# Redesigning a nanobody against a YxiG family protein

A tryptophan on a loop, close to a glutamate on the neighbouring strand, marks the site a nanobody addresses on this YxiG family protein from Robertmurraya. Nothing here is measured: structures and binding effects are all computational predictions.

Target sequence: MENLNEKLGSLWASVIEKIDFNLMENSIRMNLKLTENGNVEYFEIAFKNVSSYYFLKNNGENRFSFYELEDGDYLELTSIDYFENGIGEISMNSSYEWTKEYYSSANFVIEIWSSLLLIEADIFELNKKTYTHLMKF

Starting nanobody: DVQLVESGGGVVQPGGSLRLSCVASGYSVSIASSGWYRQAPGKEREKVAHIRLAGVANYADSAKGRFTISRDESKNTVYLQMNSLRPEDTAAYYCRAFFVLTVNVYWGQGTLVTVSS

Structure prediction before any mutation:
């Protein structure tokens, strides 16, 4: 039986057709379309029991240098990796006192072409298959 | 400064082999995902192979069973071993890296592969 990281390889370079962040249900869902050699395959994935996530967009040299959208622009899910022990502690380097007690991690690292999405989730679903107890850290 | 330099392209006969190298400087290949893309004349750039941050490799259908992507941390290099080459593999091959810590993408300048009898 393939491990989760082997299975995640089937999603490589798919187009994200829809992404839904549901804060009330603590879930992140994506509809994916993979086209290769004229064949089209669809995937539905979900992250559930999401405790934190971070999205960082690559805007080049200036964080606020946004591009105008062009016809044919799309979001690619270039890769997704699972780290059963997480990627380590994510903390804030800030002069504000309240930030010193904040800690989170991530067990999913998602490359969206040139952007990064980090997710801390205990449950992952790929179509009809559910993976549970994914936060082992 | 970050740079990616591809090498190893050339002219081979059908059925031959080549190993492409992508030497990275300015970052460690161990903290990046890396991939190979190719573009034939008159065609759009297409994926070939990818090695993810966790070290798992993915291959395009056209490459499965013939090509192997790997990385060598001691030489800071990503390789593409191409076996059983076909004329349709003729293209410019580009190395791409996604450096997670800075959320940046880097491309090499490409290396030419020609497969002809």
């Amino acid at each position: 039986m393939e491990n989760l990281n082997e299975k995640l390889g089937s999603l490589w370079a798919s187009v994200i057709e829809k992404i839904d962040f549901n804060l009330m249900e603590n879930s992140i869902r994506m509809n994916l379309k993979l086209t290769e050699n004229g064949n089209v395959e669809y995937f539905e994935i979900a992250f559930k029991n999401v405790s934190s996530y971070y999205f960082l967009k690559n805007n080049g040299e200036n964080r606020f240098s946004f591009y105008e959208l062009e016809d044919g622009d799309y979001l690619e899910l270039t890769s997704i990796d699972y780290f059963e022990n997480g990627i380590g502690e994510i903390s804030m380097n800030s002069s504000y006192e309240w930030t010193k007690e904040y800690y989170s991690s991530a067990n999913f690292v998602i490359e969206i072409w040139s952007s990064l999405l980090l997710i801390e989730a205990d449950i992952f679903e790929l179509n009809k298959k559910t993976y549970t107890h994914l936060m082992k850290f | 400064d970050v740079q990616l330099v591809e090498s190893g392209g050339g002219v081979v006969q059908p059925g031959g082999s080549l190993r492409l190298s992508c030497v990275a400087s300015g970052y460690s290949v161990s903290i990046a995902s890396s991939g190979w893309y190719r573009q034939a004349p008159g065609k759009e750039r297409e994926k070939v192979a990818h090695i993810r941050l966790a070290g798992v490799a993915n291959y395009a259908d056209s490459a499965k069973g013939r090509f192997t992507i790997s990385r060598d941390e001691s030489k800071n290099t990503v390789y593409l071993q191409m076996n059983s080459l076909r004329p349709e593999d003729t293209a410019a091959y580009y190395c791409r890296a996604f450096f997670v810590l800075t959320v940046n993408v880097y491309w090499g300048q490409g290396t030419l592969v020609t497969v002809s009898s």

Numbering runs sequentially along each chain, not by an antibody scheme. Every change is in the nanobody, and each variant is compared with the parent, the best design so far.

## A54S + V100G

The binder's Ala54, in CDR2, rests against target Asp81 and Phe83, and its Val100, in CDR3, against target Leu116. What is the predicted verdict: tighter, looser, or the same binding?

Result: Far looser. No reliable binding position emerges. Both changes remove nonpolar surface, which may matter, but their effects cannot be separated.

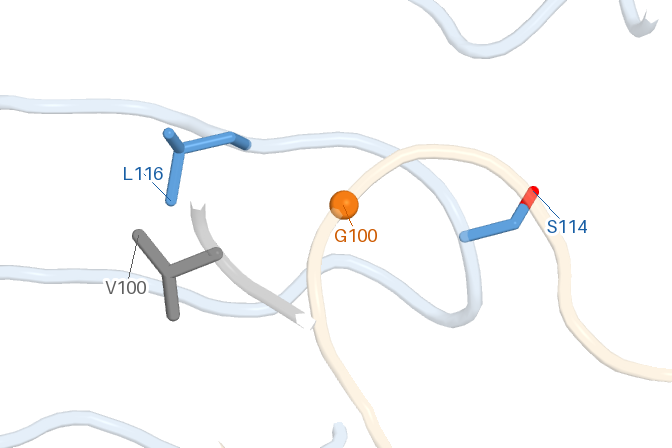
V100G laid onto the parent's pose near target Ser114 and Leu116, with the old side chain gray, the new one orange and target residues blue. Dashes in these pictures mark polar contacts in a single prediction; the text goes by what most predictions agree on, which may be fewer bonds.

## R52S + N58V

In CDR2, Arg52 forms a salt bridge with target Asp81 and reaches Asn5, Leu8 and Ser79. The binder's Asn58 lies against target Gly9 and Trp12. Is predicted binding enhanced?

Result: Yes, enhanced, and this variant becomes the parent. Ser52 hydrogen-bonds to Asp81, while Val58 offers Gly9 and Trp12 a nonpolar surface. The binder's His50 now reaches Thr78, its Val56 meets Asn5, and its Ala54 backbone bonds to Asp81. Shedding the bulky arginine may let CDR2 settle closer.

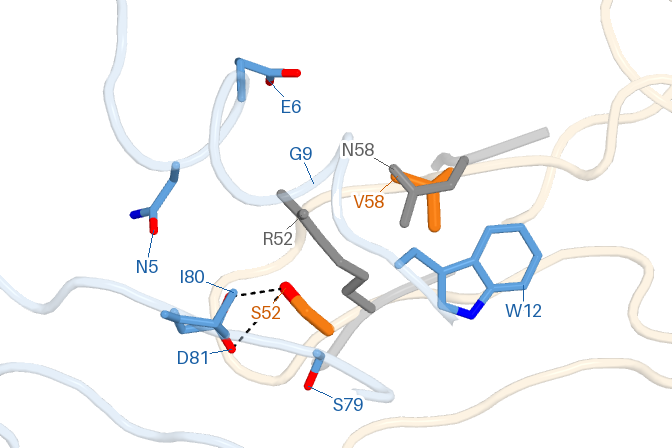
R52S + N58V with target Asn5, Gly9, Trp12 and Asp81.

## V58N + F98L

The binder's Val58 covers target Gly9 and Trp12, and Phe98 in CDR3 spans target Glu111, Ser114, Ser115 and Leu116. Is modelled binding preserved, improved, or reduced?

Result: Reduced. Asn58 adds a hydrogen bond to the Gly9 backbone, but Leu98 misses Ser115. In the framework, Trp107 leaves target Trp113, and Lys47 switches from target Glu36 to Glu76. The lost packing probably outweighs the new bond.

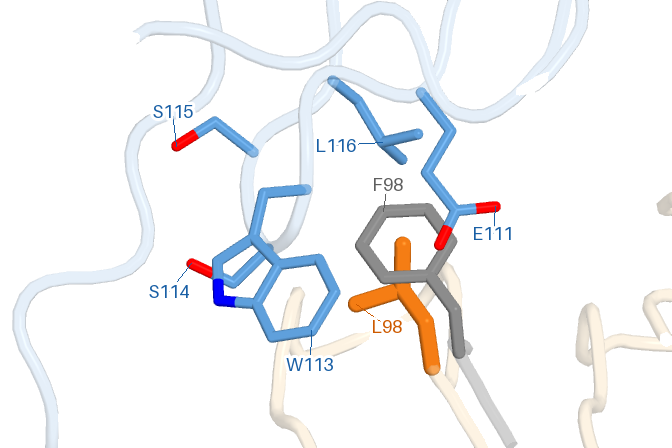
F98L with target Glu111, Ser114, Ser115 and Leu116.

## R96T + V100A

Arg96 in CDR3 makes a salt bridge with target Glu111, lies against Trp113 and bonds to its backbone. The binder's Val100 touches target Val109 and Leu116. Should we expect tighter or looser binding?

Result: Much looser, with no dependable pose. Threonine lacks arginine's charge and reach, a plausible cause, though the smaller Ala100 may contribute.

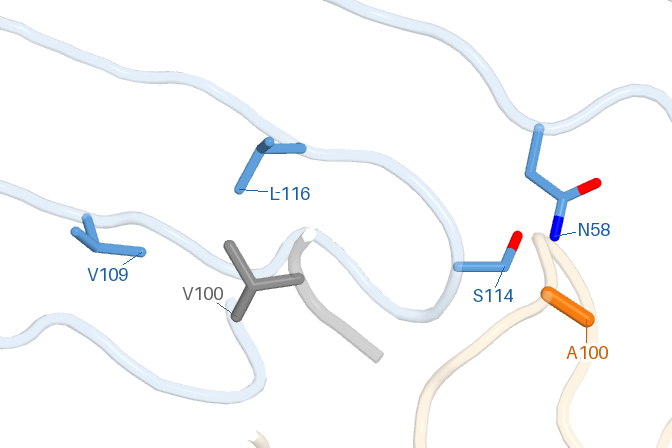
V100A laid onto the parent's pose near target Val109 and Leu116.

## I31T + Y59H

Ile31 in CDR1 contacts target Met92, and Tyr59 in CDR2 only grazes target Trp12. Is the computed verdict tighter, looser, or the same?

Result: Tighter, so both changes are kept. Thr31 has no lasting contact, His59 still grazes Trp12, and the binder's Leu101 leaves target Met92 and Tyr102. Meanwhile, the binder's His50 gains a hydrogen bond to Glu111 and its Ala60 meets Trp12. The changed residues' own contacts do not explain the gain, which may be indirect.

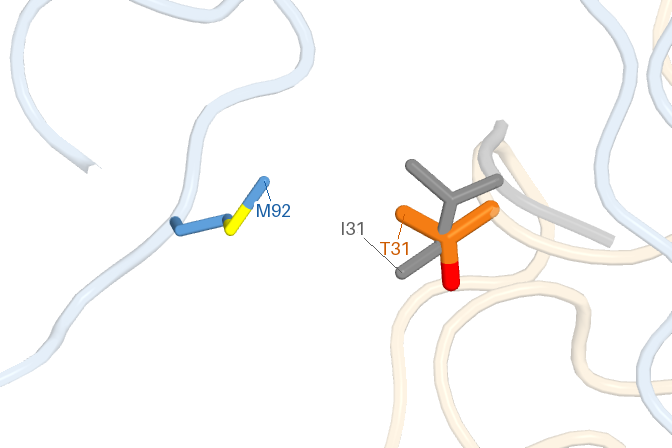
I31T beside target Met92.

## S52D + V56D

The binder's Ser52 hydrogen-bonds to target Asp81, and its Val56 leans on target Asn5. Does this variant enhance predicted binding?

Result: No, it is greatly diminished, and no trustworthy pose is found. Added negative charge near Asp81 is probably repelled.

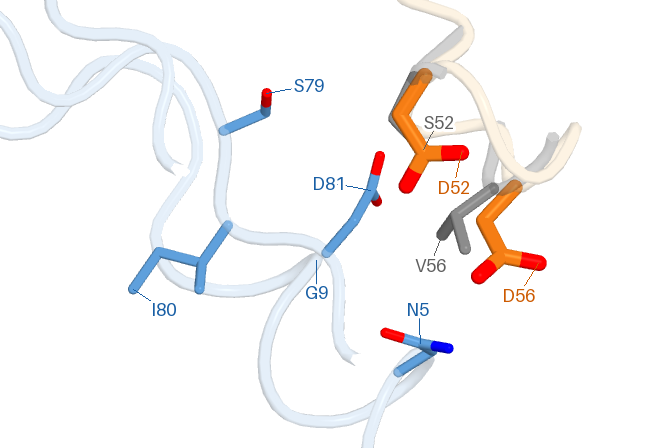
S52D + V56D laid onto the parent's pose near target Asn5 and Asp81.

## H59W + F98M

The binder's His59 brushes target Trp12, while its Phe98 covers target Glu111 and Ser114 through Leu116. Is binding predicted to be preserved, improved, or reduced?

Result: Reduced. Trp59 makes no closer contact, and neighbouring Ala60 loses Trp12. Met98, like leucine, misses Ser115, suggesting that a flat ring fills this spot better.

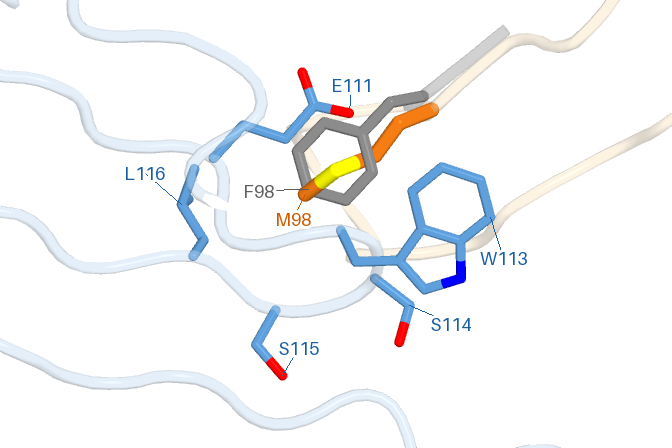
F98M with target Glu111, Ser114, Ser115 and Leu116.

## S33Y + A54S

Ser33 in CDR1 hydrogen-bonds to target Glu111. The binder's Ala54 touches target Phe83 and Asp81, bonding to the latter through its backbone. Is modelled binding tighter or looser?

Result: Far looser, without a credible pose. Tyrosine may be too large for serine's place, but A54S has now appeared in both this and an earlier poor variant, so either change could be responsible.

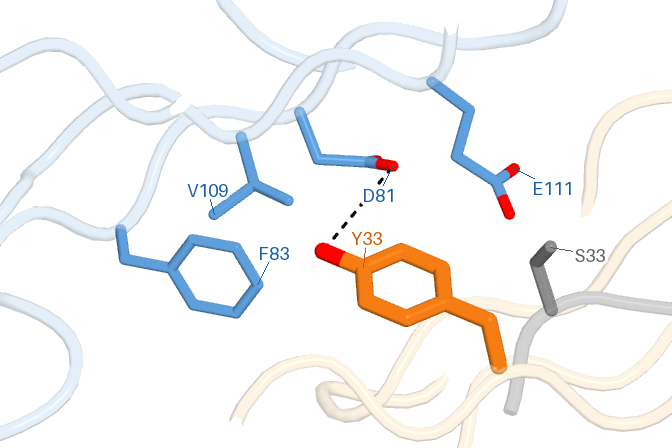
S33Y near target Asp81, Phe83, Val109 and Glu111.

## A54G + R96K

The binder's Ala54 sits against target Asp81 and Phe83, and its Arg96 links target Glu111 and Trp113. What verdict would you predict: tighter, looser, or the same?

Result: Looser. Gly54 keeps the backbone bond to Asp81 but loses the packing, and adjacent Leu53 also leaves Phe83. Lys96 keeps the salt bridge but drops the bond to the Trp113 backbone, and the binder's His50 releases Glu111. Charge alone may not replace arginine's branched hydrogen-bonding tip.

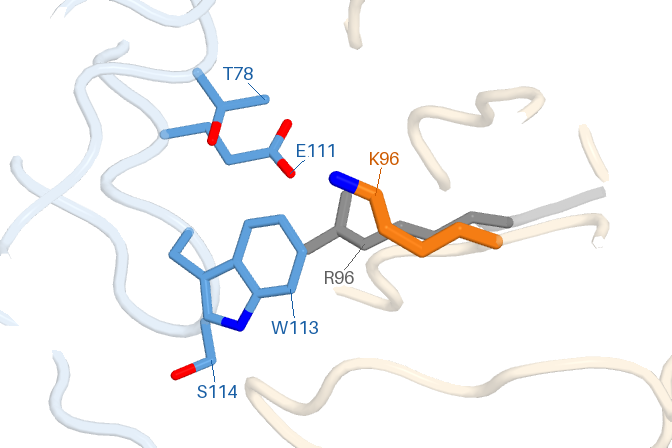
R96K with target Glu111 and Trp113.

## F99D + N104D

In CDR3, Phe99 has no persistent target contact, and Asn104 only skims the target's Asn58. Is computed binding enhanced?

Result: Yes, enhanced, making this the new parent. Asp104 hydrogen-bonds to target Asn58, while Asp99 stays out of contact. A carboxylate is a good acceptor for an amide's hydrogens, which may explain the gain, though F99D could contribute indirectly.

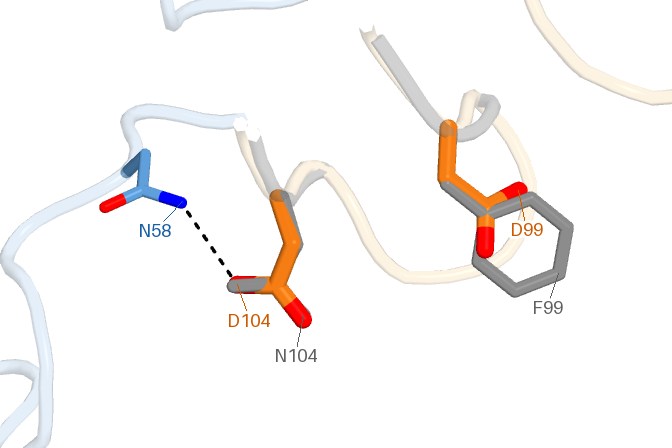
F99D + N104D with target Asn58.

## H50N + F98H

His50 in CDR2 touches target Trp12 and Thr78 and bonds to Glu111. The binder's Phe98 stretches from target Glu111 to Leu116. Do the models show binding preserved, improved, or reduced?

Result: Sharply reduced. Asn50 retains only Trp12. His98 bonds to Glu111 and the Ser114 backbone but abandons Ser115 and Leu116, and framework Tyr37 loses target Trp113. The new polar bonds apparently cannot make up for the lost coverage.

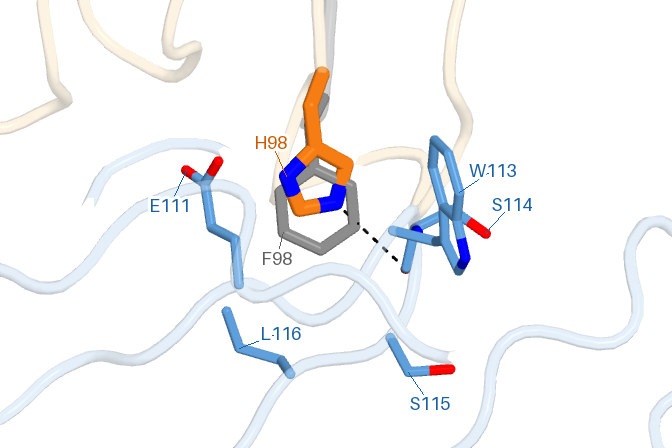
F98H with target Glu111, Ser114, Ser115 and Leu116.

## V56Q + R96H

The binder's Val56 meets target Asn5, and its Arg96 holds target Glu111 and Trp113. Is the prediction tighter or looser binding?

Result: Much looser. Gln56 still meets Asn5, but His96 hardly reaches Glu111. The binder's Tyr37, His50 and Ala60 lose contacts with Trp113, Glu111 and Trp12, respectively. Histidine, short and mostly neutral, is the likelier cause.

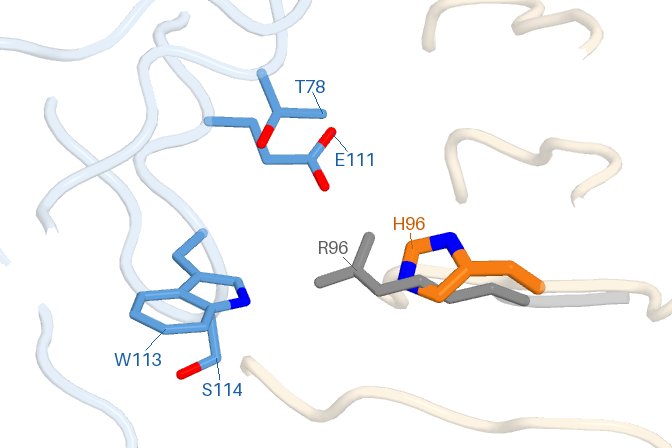
R96H with target Glu111 and Trp113.

## V100L + D104S

The binder's Val100 lies against target Leu116, and its Asp104 bonds to target Asn58. Which verdict do you expect: tighter, looser, or the same?

Result: About the same, and the parent stays. Leu100 keeps the Leu116 contact, while Ser104 makes only a glancing contact with Asn58. The hydrogen bond may be dispensable, or leucine may offset its loss.

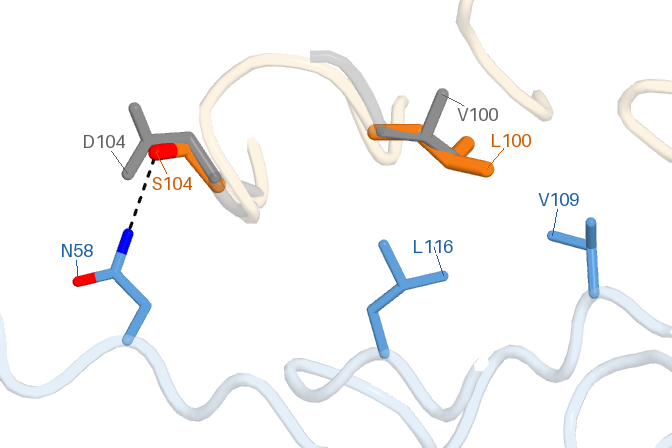
V100L + D104S with target Asn58, Val109 and Leu116.

## V56Q + V58I

Both binder valines face a target helix, Val56 at Asn5 and Val58 at Gly9, with Val58 also touching Trp12. Is modelled binding enhanced by this pair?

Result: No, diminished. Ile58 keeps valine's partners, but Gln56 only brushes Asn5 and Glu6. The binder's His50 shifts to Ser79, losing Thr78 and Glu111. Extra bulk may push CDR2 out of position.

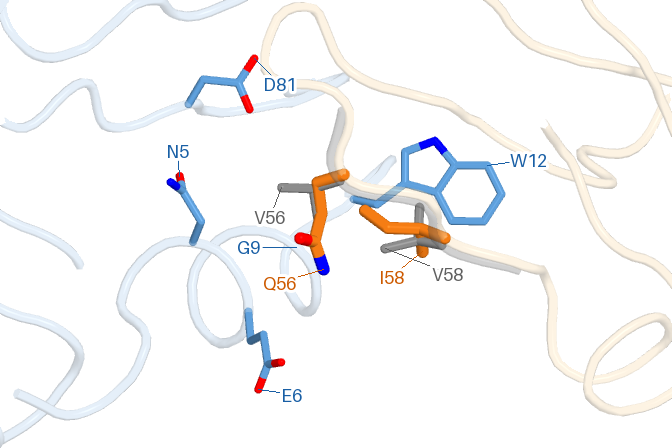
V56Q + V58I with target Asn5, Glu6, Gly9 and Trp12.

## S52R + D104N

The binder's Ser52 bonds to target Asp81, and its Asp104 to target Asn58. With both starting residues restored, is predicted binding preserved, improved, or reduced?

Result: Reduced. Arg52 regains its salt bridge and bonds to the backbones of target Asn5 and Ile80. However, the binder's His50 loses Thr78 and Glu111, Val56 loses Asn5, and Asn104 has no stable contact. Arginine seems to gain its contacts at its neighbours' expense.

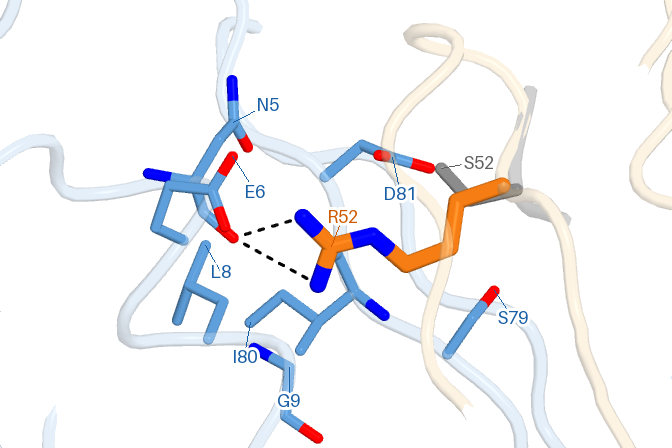
S52R with target Asn5, Leu8, Ser79, Ile80 and Asp81.

## S52D + A54N

The binder's Ser52 and Ala54 backbone both bond to target Asp81, and Ala54 also touches Phe83. Does computed binding get tighter or looser?

Result: Far looser. Asp52 sits against the like-charged Asp81. Asn54 keeps Phe83 and bonds to the target's Tyr82 backbone, but lets go of Asp81. Repulsion is a likely cause, consistent with the earlier S52D variant.

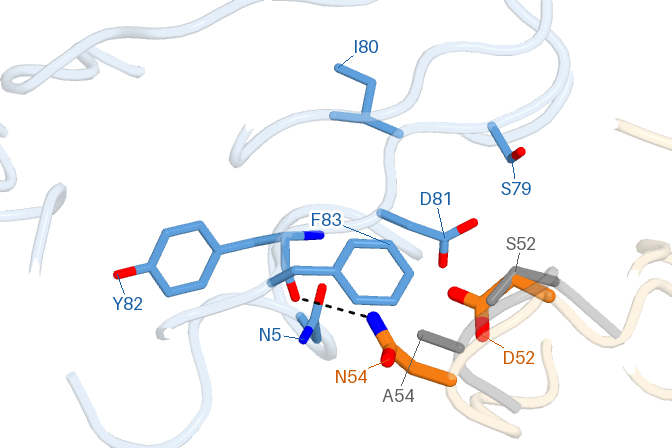
S52D + A54N with target Asp81, Tyr82 and Phe83.

## V103Q + D104R

Val103 in CDR3 nestles among target Leu56, Ser115 and Leu116, and its backbone bonds to target Asn58, as does the binder's Asp104. Is the predicted verdict tighter, looser, or the same?

Result: Much looser. Gln103 keeps only the backbone bond, and Arg104 merely skims target Asn58, Gly60 and Glu61. The binder's Tyr37 and His50 lose contacts too. A polar side chain probably suits the leucine patch poorly, though arginine may share the blame.

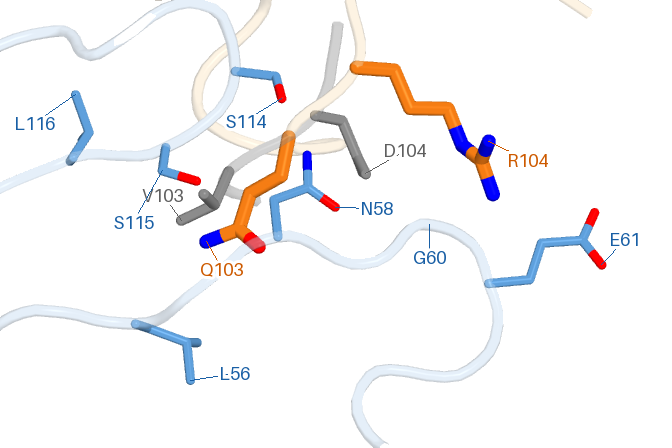
V103Q + D104R with target Leu56, Asn58, Ser115 and Leu116.

## S33D + F98Y

The binder's Ser33 hydrogen-bonds to target Glu111, which its Phe98 also touches, along with Ser114 through Leu116. Is binding expected to be enhanced?

Result: No, greatly diminished. Asp33 bonds to target Ser79 but brings negative charge close to Glu111. Tyr98 bonds to the Ser115 and Leu116 backbones, yet the binder's His50 loses Glu111 and Thr78, and Tyr37 loses Trp113. Repulsion probably contributes, so tyrosine's own effect is unclear.

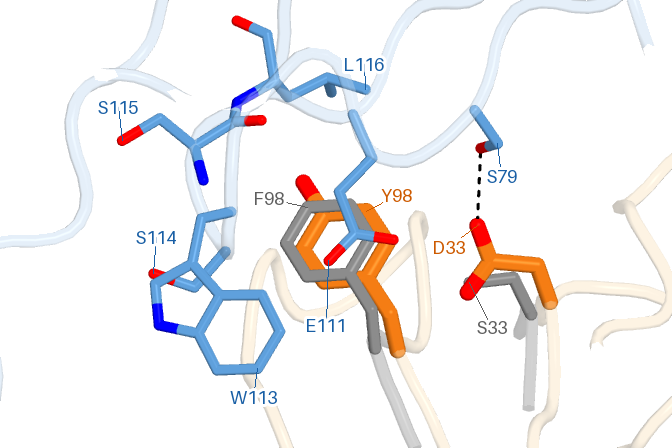
S33D + F98Y with target Ser79, Glu111, Ser115 and Leu116.

## What this target wants from a binder

The best design carries I31T + R52S + N58V + Y59H + F99D + N104D. It is predicted to bind far better than the start, through a confidently modelled interface.

Final nanobody: DVQLVESGGGVVQPGGSLRLSCVASGYSVSTASSGWYRQAPGKEREKVAHISLAGVAVHADSAKGRFTISRDESKNTVYLQMNSLRPEDTAAYYCRAFDVLTVDVYWGQGTLVTVSS

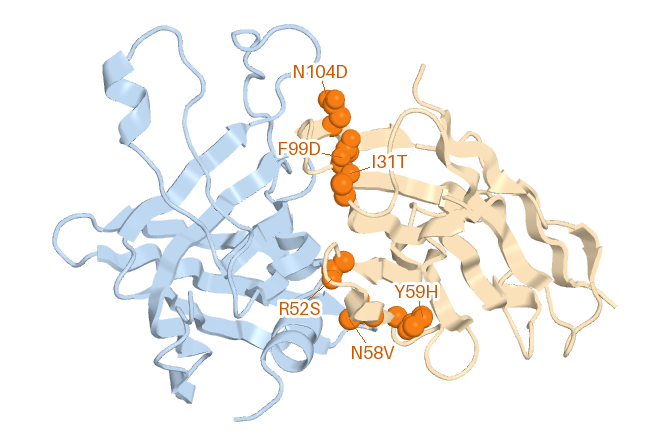
The final complex, with the target pale blue, the binder pale orange and side chains that differ from the start as orange spheres.

Because the changes came in pairs, each preference is an inference. Around target Glu111 and Trp113, the predictions favor a binder with Arg96 for charge and reach, and Ser33 and His50 for hydrogen bonds. Framework Tyr37 and Trp107 also flank Trp113.

At target Asp81 and Phe83, they favor small, uncharged Ser52 and Ala54 alongside Leu53. Compact Val56 and Val58 suit the target's Asn5, Gly9 and Trp12. Near target Leu116, they favor nonpolar cover from Phe98, Val103 and valine or leucine at 100. Asp104 offers target Asn58 a hydrogen bond, though it appears less essential.

The predictions argue against acidic residues at binder positions 33 and 52, extra bulk in CDR2, shrinking residues 96 or 100, and trading nonpolar packing for additional hydrogen bonds.